The target was cytochrome b562 from Marinomonas, a largely helical protein, of which the sequence shown may be one domain. The binding site lay across several of its helices and offered a hydrophobic surface edged with polar and charged side chains.

Target sequence: MYKRLFIGALATFAISTNVMAHGACEARPLHDDMVGIQKKLKAMSGSLKSGDNEQAAINVEQVITLFKNAREQTPYLFVEKKLSGDELAKEMAEYQSVIDDTIVVFTSLETALENNDSAKIKSLMGQIGKQKHIGHSNFKADC

Starting minibinder, 81 residues: EEEEEERRREERELNEIAEILDIFLDAFENGDEETEEYAEEAFKAALRLAENSKNPAVRELAAAIIALFRLYFLYRRLNPR

Predicted structure:
Amino acid sequence: MYKRLFIGALATFAISTNVMAHGACEARPLHDDMVGIQKKLKAMSGSLKSGDNEQAAINVEQVITLFKNAREQTPYLFVEKKLSGDELAKEMAEYQSVIDDTIVVFTSLETALENNDSAKIKSLMGQIGKQKHIGHSNFKADC
Amino acid sequence: EEEEEERRREERELNEIAEILDIFLDAFENGDEETEEYAEEAFKAALRLAENSKNPAVRELAAAIIALFRLYFLYRRLNPR
């Protein structure tokens, strides 16, 4: 199921909207993957702040799956510039290298979260959940 | 022996990690000028934690956030708005 798409289906794919290369800005599968990644990262952040390292590790695994999906997509700029041949291969390799590095790092993060299930974990995560963050205060001002 | 001091250091570093991640997620969602200035400073802070923290969990979290920033900067360059 997935690769297709999505208004109301997080089935890891593409919804049967018939949006093809008809307006490259309107249907960009990599953009949809990045939206899904952002949502899972927000879930991961919430799990860390609530002190639920087990759930955070599950969220990390979910994000890794989405990184693997994004790895297989062609960025919109490459399509817009009509890259081909050696130049496309070079740009795709750079794109995939950044994603591959990210996957390696998130795999290590999952392991680290699984190793921190002691009383130390509960203390640290509980502390984070109680504090206001600078970003929260700075960004909610209506002035 | 020094478990209490190490624990306090770990707590401070994890609080900083949580702040850095919040700044990243705000930048990823909104991308306004103020958020990007904070994102640049947050990225620098994550680099320092990844290099200097003695806590392996902090280093792994910082490294993950650094990877997220690199992917985000690449994504924005490849998908300009």

All structures and effects on binding described here were computed, and none was measured. Each variant was made from the best design so far and compared with it. Mutated residues belong to the binder, and their contact partners to the target.

## Variant 1: positions 7 and 21

Arginine 7 to tyrosine was paired with leucine 21 to tyrosine, both in the first helix. Arg7 had no stable partner, while Leu21 rested against Ser45. The variant was predicted to bind much worse. Tyr7 grazed Gln127, and Tyr21 kept the Ser45 contact and hydrogen-bonded to the backbone of Leu41. The ring may have been too bulky to sit comfortably between the helices.

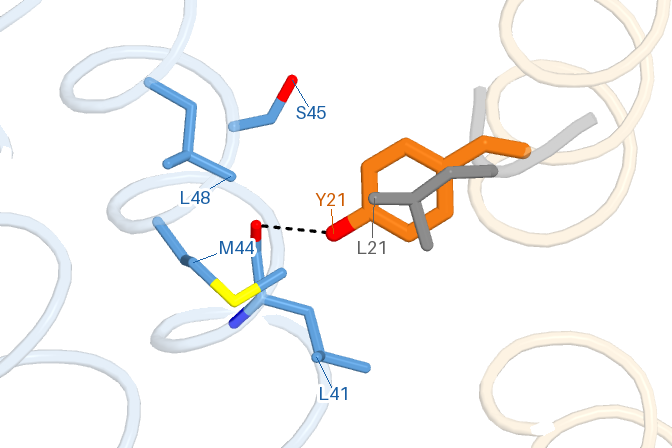
Leucine 21 to tyrosine beside target Leu41, Met44, Ser45 and Leu48, with the old side chain gray, the new one orange and target residues blue. Here and below, any dashes link polar atoms that lie close in one sampled model; some don't hold up in repeat predictions, and the text doesn't count them.

## Variant 2: positions 15 and 67

Asparagine 15 to tyrosine replaced a hydrogen-bond partner of Gln131. Alanine 67 to asparagine, in the third helix, altered a residue touching Thr102 and Val105. The modelled interface deteriorated. The binder shifted, Tyr15 lay against Lys49, and Asn67 retained only Thr102. A polar amide probably suited this close-packed spot less well than a methyl group.

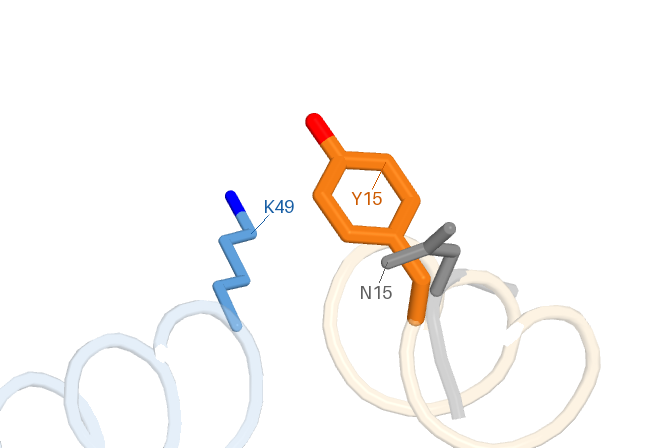
Asparagine 15 to tyrosine near target Lys49, with the old binder laid onto the new pose.

## Variant 3: positions 71 and 81

Leucine 71 to phenylalanine changed a third-helix residue packed against Met34, Phe67 and Val98. It came with arginine 81 to glutamine at the terminus, which had only brushed Arg28. Together they were predicted to strengthen binding greatly, and both were carried forward.

Phe71 kept Met34 and Phe67 and reached Ile99, while Gln81 had no lasting partner. The larger ring probably filled the hydrophobic pocket more completely, although its effect was not isolated. The gain came despite the loss of a salt bridge from binder Arg70 to target Asp101.

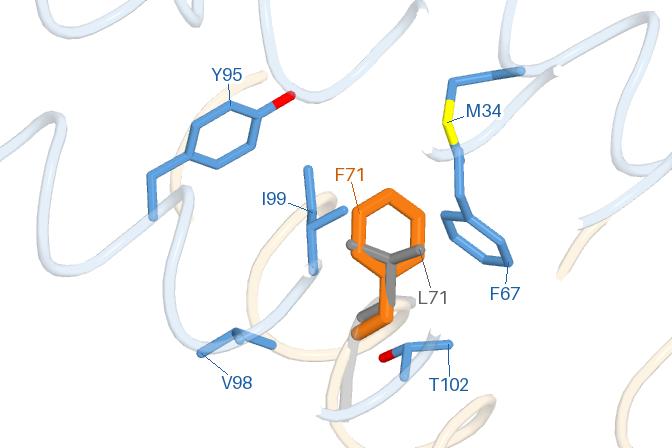
Leucine 71 to phenylalanine among target Met34, Phe67, Tyr95, Val98, Ile99 and Thr102.

## Variant 4: positions 28 and 61

This variant combined phenylalanine 28 to tyrosine with leucine 61 to arginine. Phe28 had lain against Met34, Ile37, Gln38 and Leu41, and Leu61 against Met125. The pair was predicted to be severely damaging, and no reliable bound arrangement emerged. Crowding by the added hydroxyl or burial of arginine's charge could have been responsible.

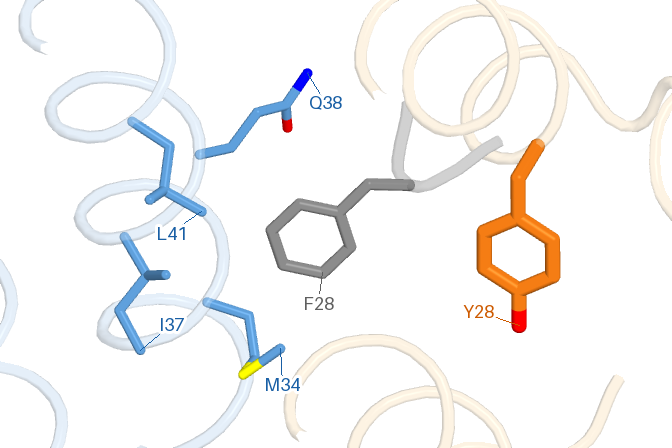
Phenylalanine 28 to tyrosine near target Met34, Ile37, Gln38 and Leu41, with the variant laid onto the earlier design's pose.

## Variant 5: positions 29 and 78

Glutamate 29 to lysine reversed the charge of a residue salt-bridged to Lys42. Leucine 78 to tyrosine enlarged a third-helix residue nestled against Pro75, Phe78 and Tyr95. Predicted binding weakened sharply. Tyr78 kept those partners and added a hydrogen bond to Glu91, but Lys29 now placed a positive charge beside Lys42. Repulsion was a likely cause, though the ring may also have contributed.

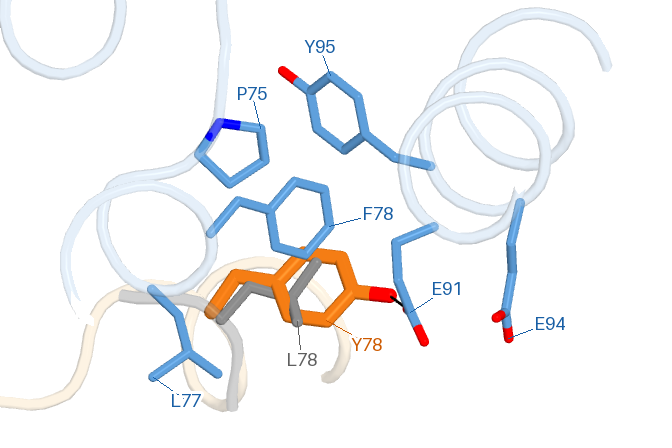
Leucine 78 to tyrosine beside target Pro75, Leu77, Phe78, Glu91, Glu94 and Tyr95.

## Variant 6: positions 64 and 67

Alanine 64 to tyrosine and alanine 67 to leucine enlarged neighbors on one face of the third helix. Ala64 had touched Phe106, and Ala67 had touched Thr102 and Val105. The design was predicted to bind far worse and could not be placed on the target with confidence. The alanines probably allowed a close approach between helices that larger side chains obstructed.

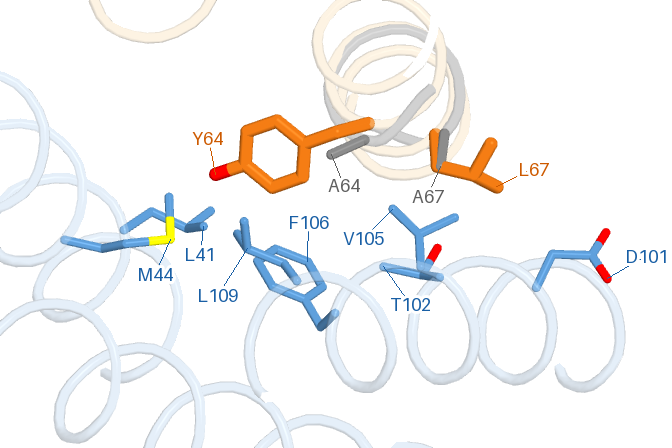
Alanine 64 to tyrosine and alanine 67 to leucine near target Leu41, Thr102, Val105, Phe106 and Leu109.

## Variant 7: positions 11 and 71

Glutamate 11 to lysine accompanied phenylalanine 71 to methionine. Glu11 only skimmed Gln127, whereas Phe71 sat among Met34, Phe67 and Ile99. The modelled interface deteriorated markedly. The binder moved, Lys11 found no partner, and Met71 lost Met34 while picking up Val98 and Thr102. A flexible chain apparently supported this pocket less well than a rigid ring.

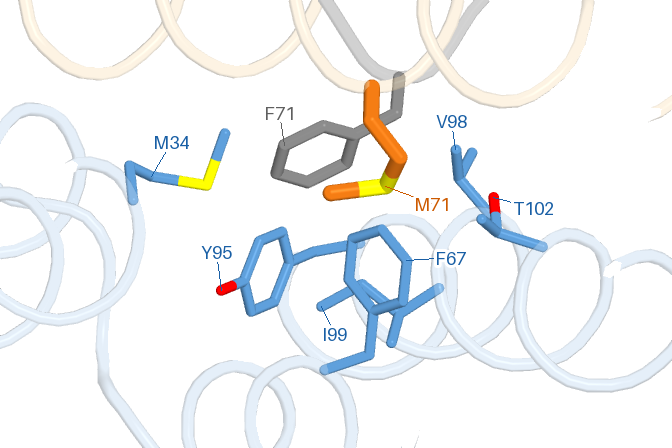
Phenylalanine 71 to methionine among target Met34, Phe67, Tyr95, Val98, Ile99 and Thr102.

## Variant 8: positions 25 and 70

Leucine 25 to isoleucine reshaped a first-helix contact with Leu41 and Lys42, and arginine 70 to alanine trimmed a side chain just touching Val98. These mutations were predicted to be highly damaging. The pose changed, but Ile25 kept both partners and Ala70 grazed Phe13. The contacts offered no clear explanation.

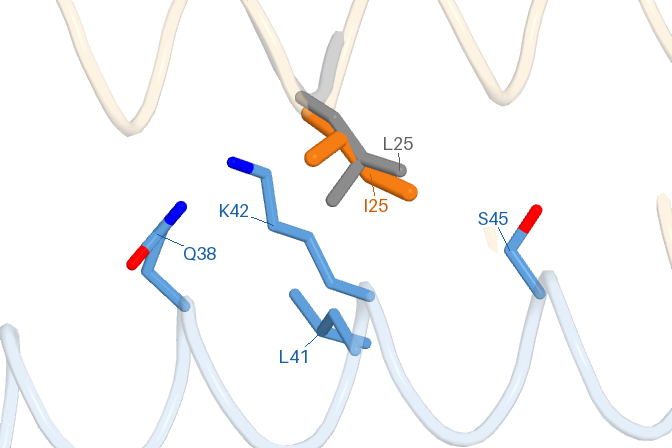
Leucine 25 to isoleucine near target Gln38, Leu41, Lys42 and Ser45, with the old binder laid onto the new pose.

## Variant 9: positions 10 and 21

Next came glutamate 10 to leucine and leucine 21 to alanine, whose original side chains met Leu124 and Ser45, respectively. The variant was predicted to bind much worse. Leu10 still met Leu124, but Ala21 no longer reached the target. Since tyrosine had also fared poorly at position 21, a medium-sized residue may have fitted this pose best.

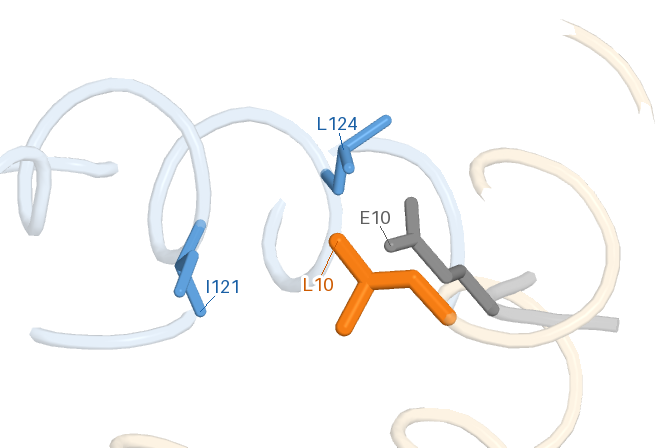
Glutamate 10 to leucine beside target Ile121 and Leu124.

## Variant 10: positions 19 and 64

Glutamate 19 to serine shortened a residue in faint contact with Gln131, and alanine 64 to asparagine enlarged the one against Phe106. The pair was predicted to weaken binding. Ser19 had no partner, and in a shifted pose Asn64 traded Phe106 for Val105 and Leu109. This again suggested little room at position 64.

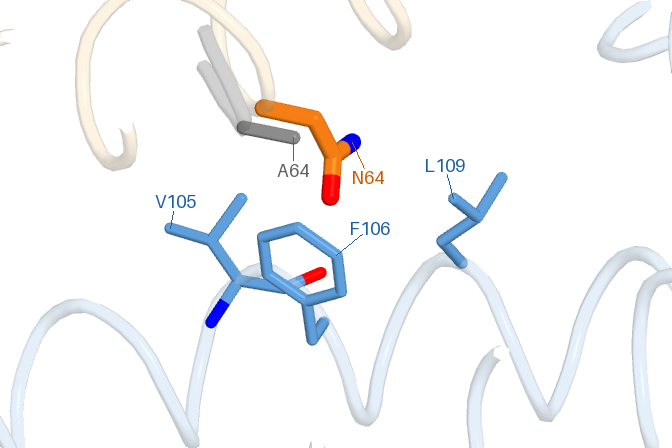
Alanine 64 to asparagine near target Val105, Phe106 and Leu109.

## Variant 11: positions 61 and 78

Leucine 61 to valine was combined with leucine 78 to phenylalanine. Leu61 had contacted Met125, and Leu78 had contacted Pro75, Phe78 and Tyr95. The modelled interface became far poorer. The binder shifted, and its new ring added packing against Leu77, but Val61 scarcely reached Leu109 and Met125. Lost hydrophobic reach at position 61 was one plausible cause.

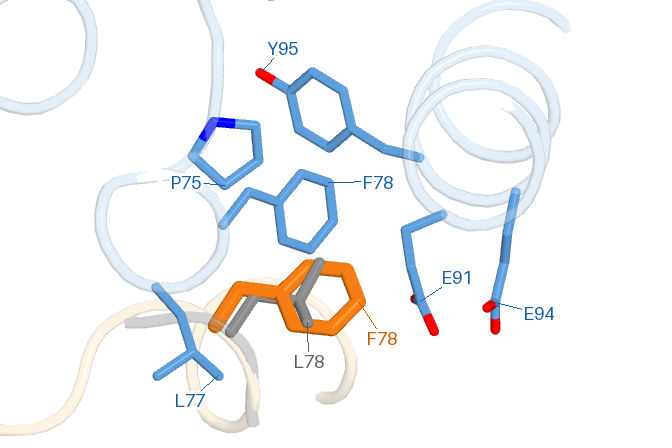
Leucine 78 to phenylalanine beside target Pro75, Leu77, Phe78, Glu91, Glu94 and Tyr95.

## Variant 12: positions 40 and 62

Glutamate 40 to valine, in the second helix, came with alanine 62 to isoleucine, in the third. Neither original residue contacted the target consistently. The mutations were predicted to be tolerated, with no clear gain, and were not retained. Both new side chains also stayed off the interface, which probably explained their neutrality.

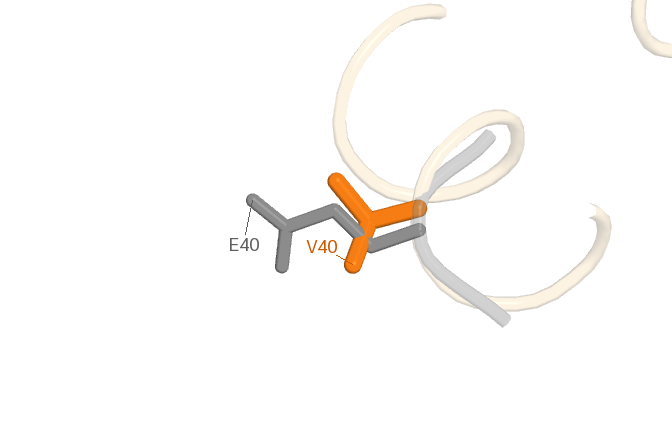
Glutamate 40 to valine, with no target residue close enough to be drawn.

## Variant 13: positions 15 and 24

Asparagine 15 to threonine and phenylalanine 24 to tyrosine altered two light contacts, the first with Gln127, Ile128 and Gln131 and the second with Leu41. This design was predicted to bind worse. Thr15 settled against Ile128, and Tyr24 still only brushed Leu41. Binder Ala18 and Phe28 lost their packing with target Ile128 and Leu41, respectively, so the cost may have been indirect.

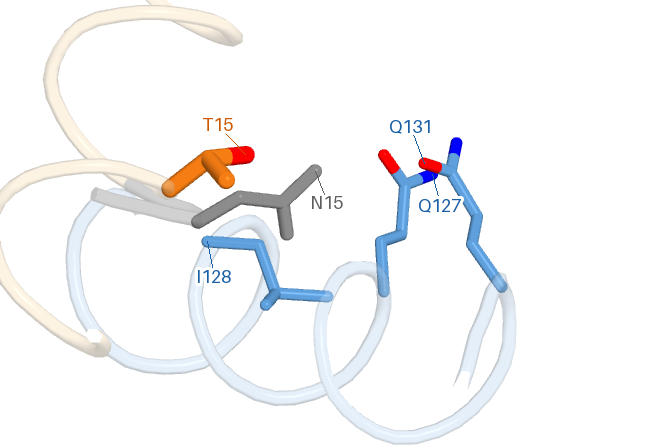
Asparagine 15 to threonine near target Gln127, Ile128 and Gln131.

## Variant 14: positions 1 and 68

Glutamate 1 to methionine changed the free terminus. Leucine 68 to tyrosine changed a third-helix residue lying against Leu41, Phe67 and Phe106. The modelled interface improved, and this became the best design so far.

Met1 remained unengaged, while Tyr68 packed against Ile37, Leu41 and Phe106. The binder repositioned: its Asp26 formed a salt bridge with target Lys42, and its Phe28 left target Ile37 and Leu41. The tyrosine ring seemed to take over that hydrophobic patch, making it the likelier source of the gain.

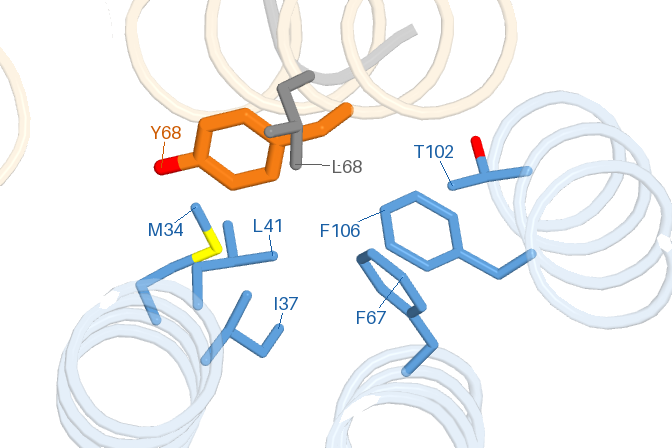
Leucine 68 to tyrosine among target Met34, Ile37, Leu41, Phe67, Thr102 and Phe106.

## Variant 15: positions 43 and 57

Phenylalanine 43 to glutamine affected a second-helix residue away from the target, and alanine 57 to glutamate a third-helix residue touching Ile121. Predicted binding was essentially unchanged, and neither was kept. Gln43 made no contact and Glu57 still met Ile121, perhaps with its charge exposed to solvent.

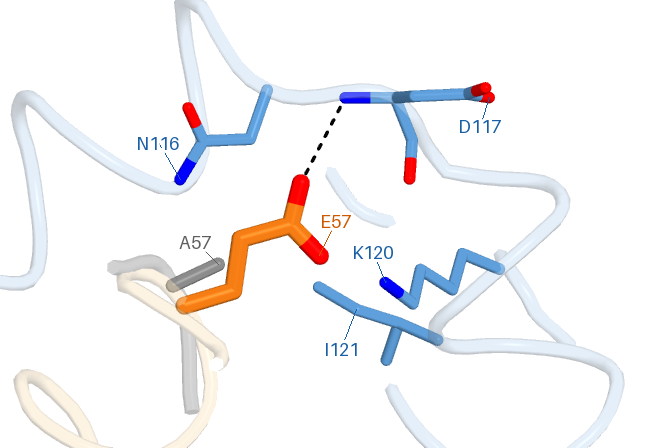
Alanine 57 to glutamate near target Asn116, Asp117, Lys120 and Ile121.

## Variant 16: positions 14 and 28

Leucine 14 to isoleucine was joined by phenylalanine 28 to glutamate. Leu14 had packed against Leu124 and Met125, and Phe28 against Met34, Val35 and Gln38. The combination was predicted to be advantageous, and both mutations were adopted.

Ile14 now met Leu48, Glu28 only skimmed Gln38, and binder Tyr68 gained a hydrogen bond to that same glutamine. With Tyr68 covering the nearby hydrophobic surface, the ring at position 28 had perhaps become dispensable. Neither mutation could be credited alone.

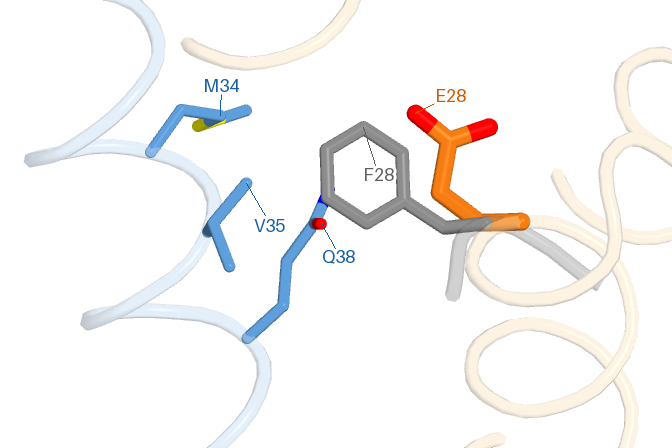
Phenylalanine 28 to glutamate near target Met34, Val35 and Gln38.

## Variant 17: positions 14 and 68

Isoleucine 14 to tyrosine altered the Leu48 contact. Tyrosine 68 to isoleucine replaced a residue that touched Met34, Ile37, Leu41 and Phe106 and hydrogen-bonded to Gln38. The variant was predicted to bind far worse. In a shifted pose, Tyr14 met Leu124 and Met125, and Ile68 retained only Leu41 and Phe106. Binder Glu19 also lost its salt bridge to target Lys49. Isoleucine probably could not replace tyrosine's reach and hydroxyl.

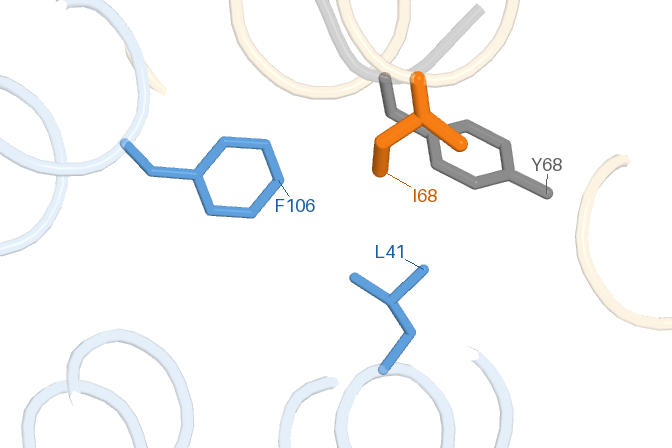
Tyrosine 68 to isoleucine beside target Leu41 and Phe106, with the old binder laid onto the new pose.

## Variant 18: positions 61 and 78

Leucine 61 to serine was paired with leucine 78 to phenylalanine. Leu61 by now lay against Leu48 and Leu109, and Leu78 against Pro75 and Phe78. The mutations were predicted to weaken binding. The binder moved and its new ring reached Tyr95, but Ser61 made only faint contact with the two leucines. Shortening position 61 may again have been costly, although both shortenings came with the same phenylalanine.

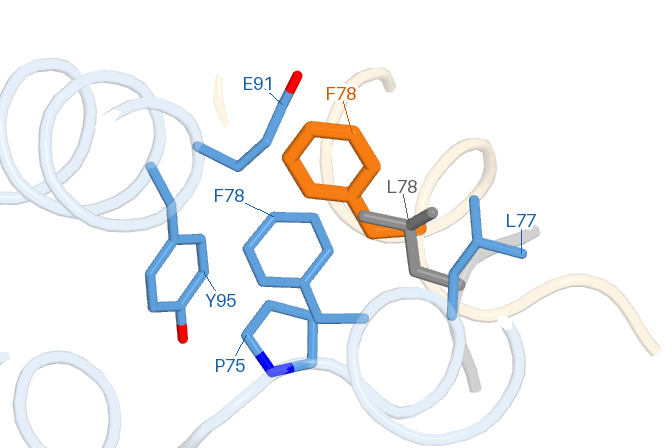
Leucine 78 to phenylalanine beside target Pro75, Leu77, Phe78, Glu91 and Tyr95.

## The best design and its interface

Variant 16 was the best design overall, with a confidently modelled interface and much better predicted binding than the start. It carried Met1, Ile14, Glu28, Tyr68, Phe71 and Gln81.

Final sequence: MEEEEERRREEREINEIAEILDIFLDAEENGDEETEEYAEEAFKAALRLAENSKNPAVRELAAAIIAYFRFYFLYRRLNPQ

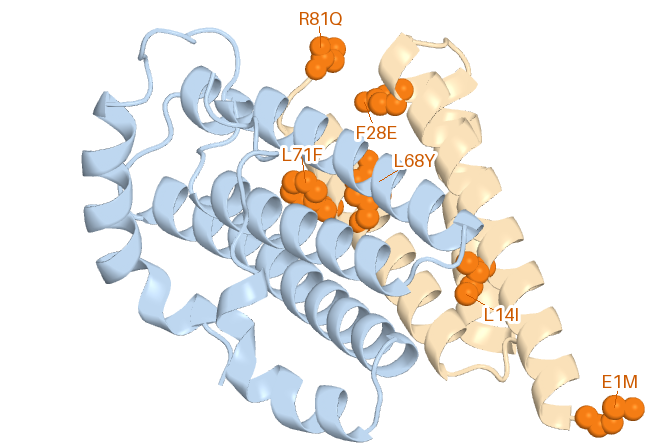
The final complex, with the target pale blue, the binder pale orange and side chains that differ from the start as orange spheres.

The predictions favored an aromatic center on the binder's third helix: Phe71 in the pocket formed by target Met34, Phe67, Tyr95, Val98 and Ile99, and Tyr68 across target Met34, Ile37, Leu41 and Phe106, hydrogen-bonded to Gln38. Alanines at binder positions 64 and 67 appeared to let that helix sit close. Flanking it were binder Leu61 against target Leu48 and Leu109, and binder Leu78 against target Pro75 and Phe78.

On the first helix, the favored design placed Ile14 against target Leu48 and Leu25 against target Leu41. Its acidic residues matched two target lysines, Glu19 and Asp22 pairing with Lys49, and Asp26 and Glu29 with Lys42.

Because mutations came in pairs, the cautions remain inferences. The predictions disfavored larger residues at binder positions 64 and 67, aliphatic residues at 68 and 71, a positive charge at 29, and the tested replacements for leucine at 21, 25, 61 and 78.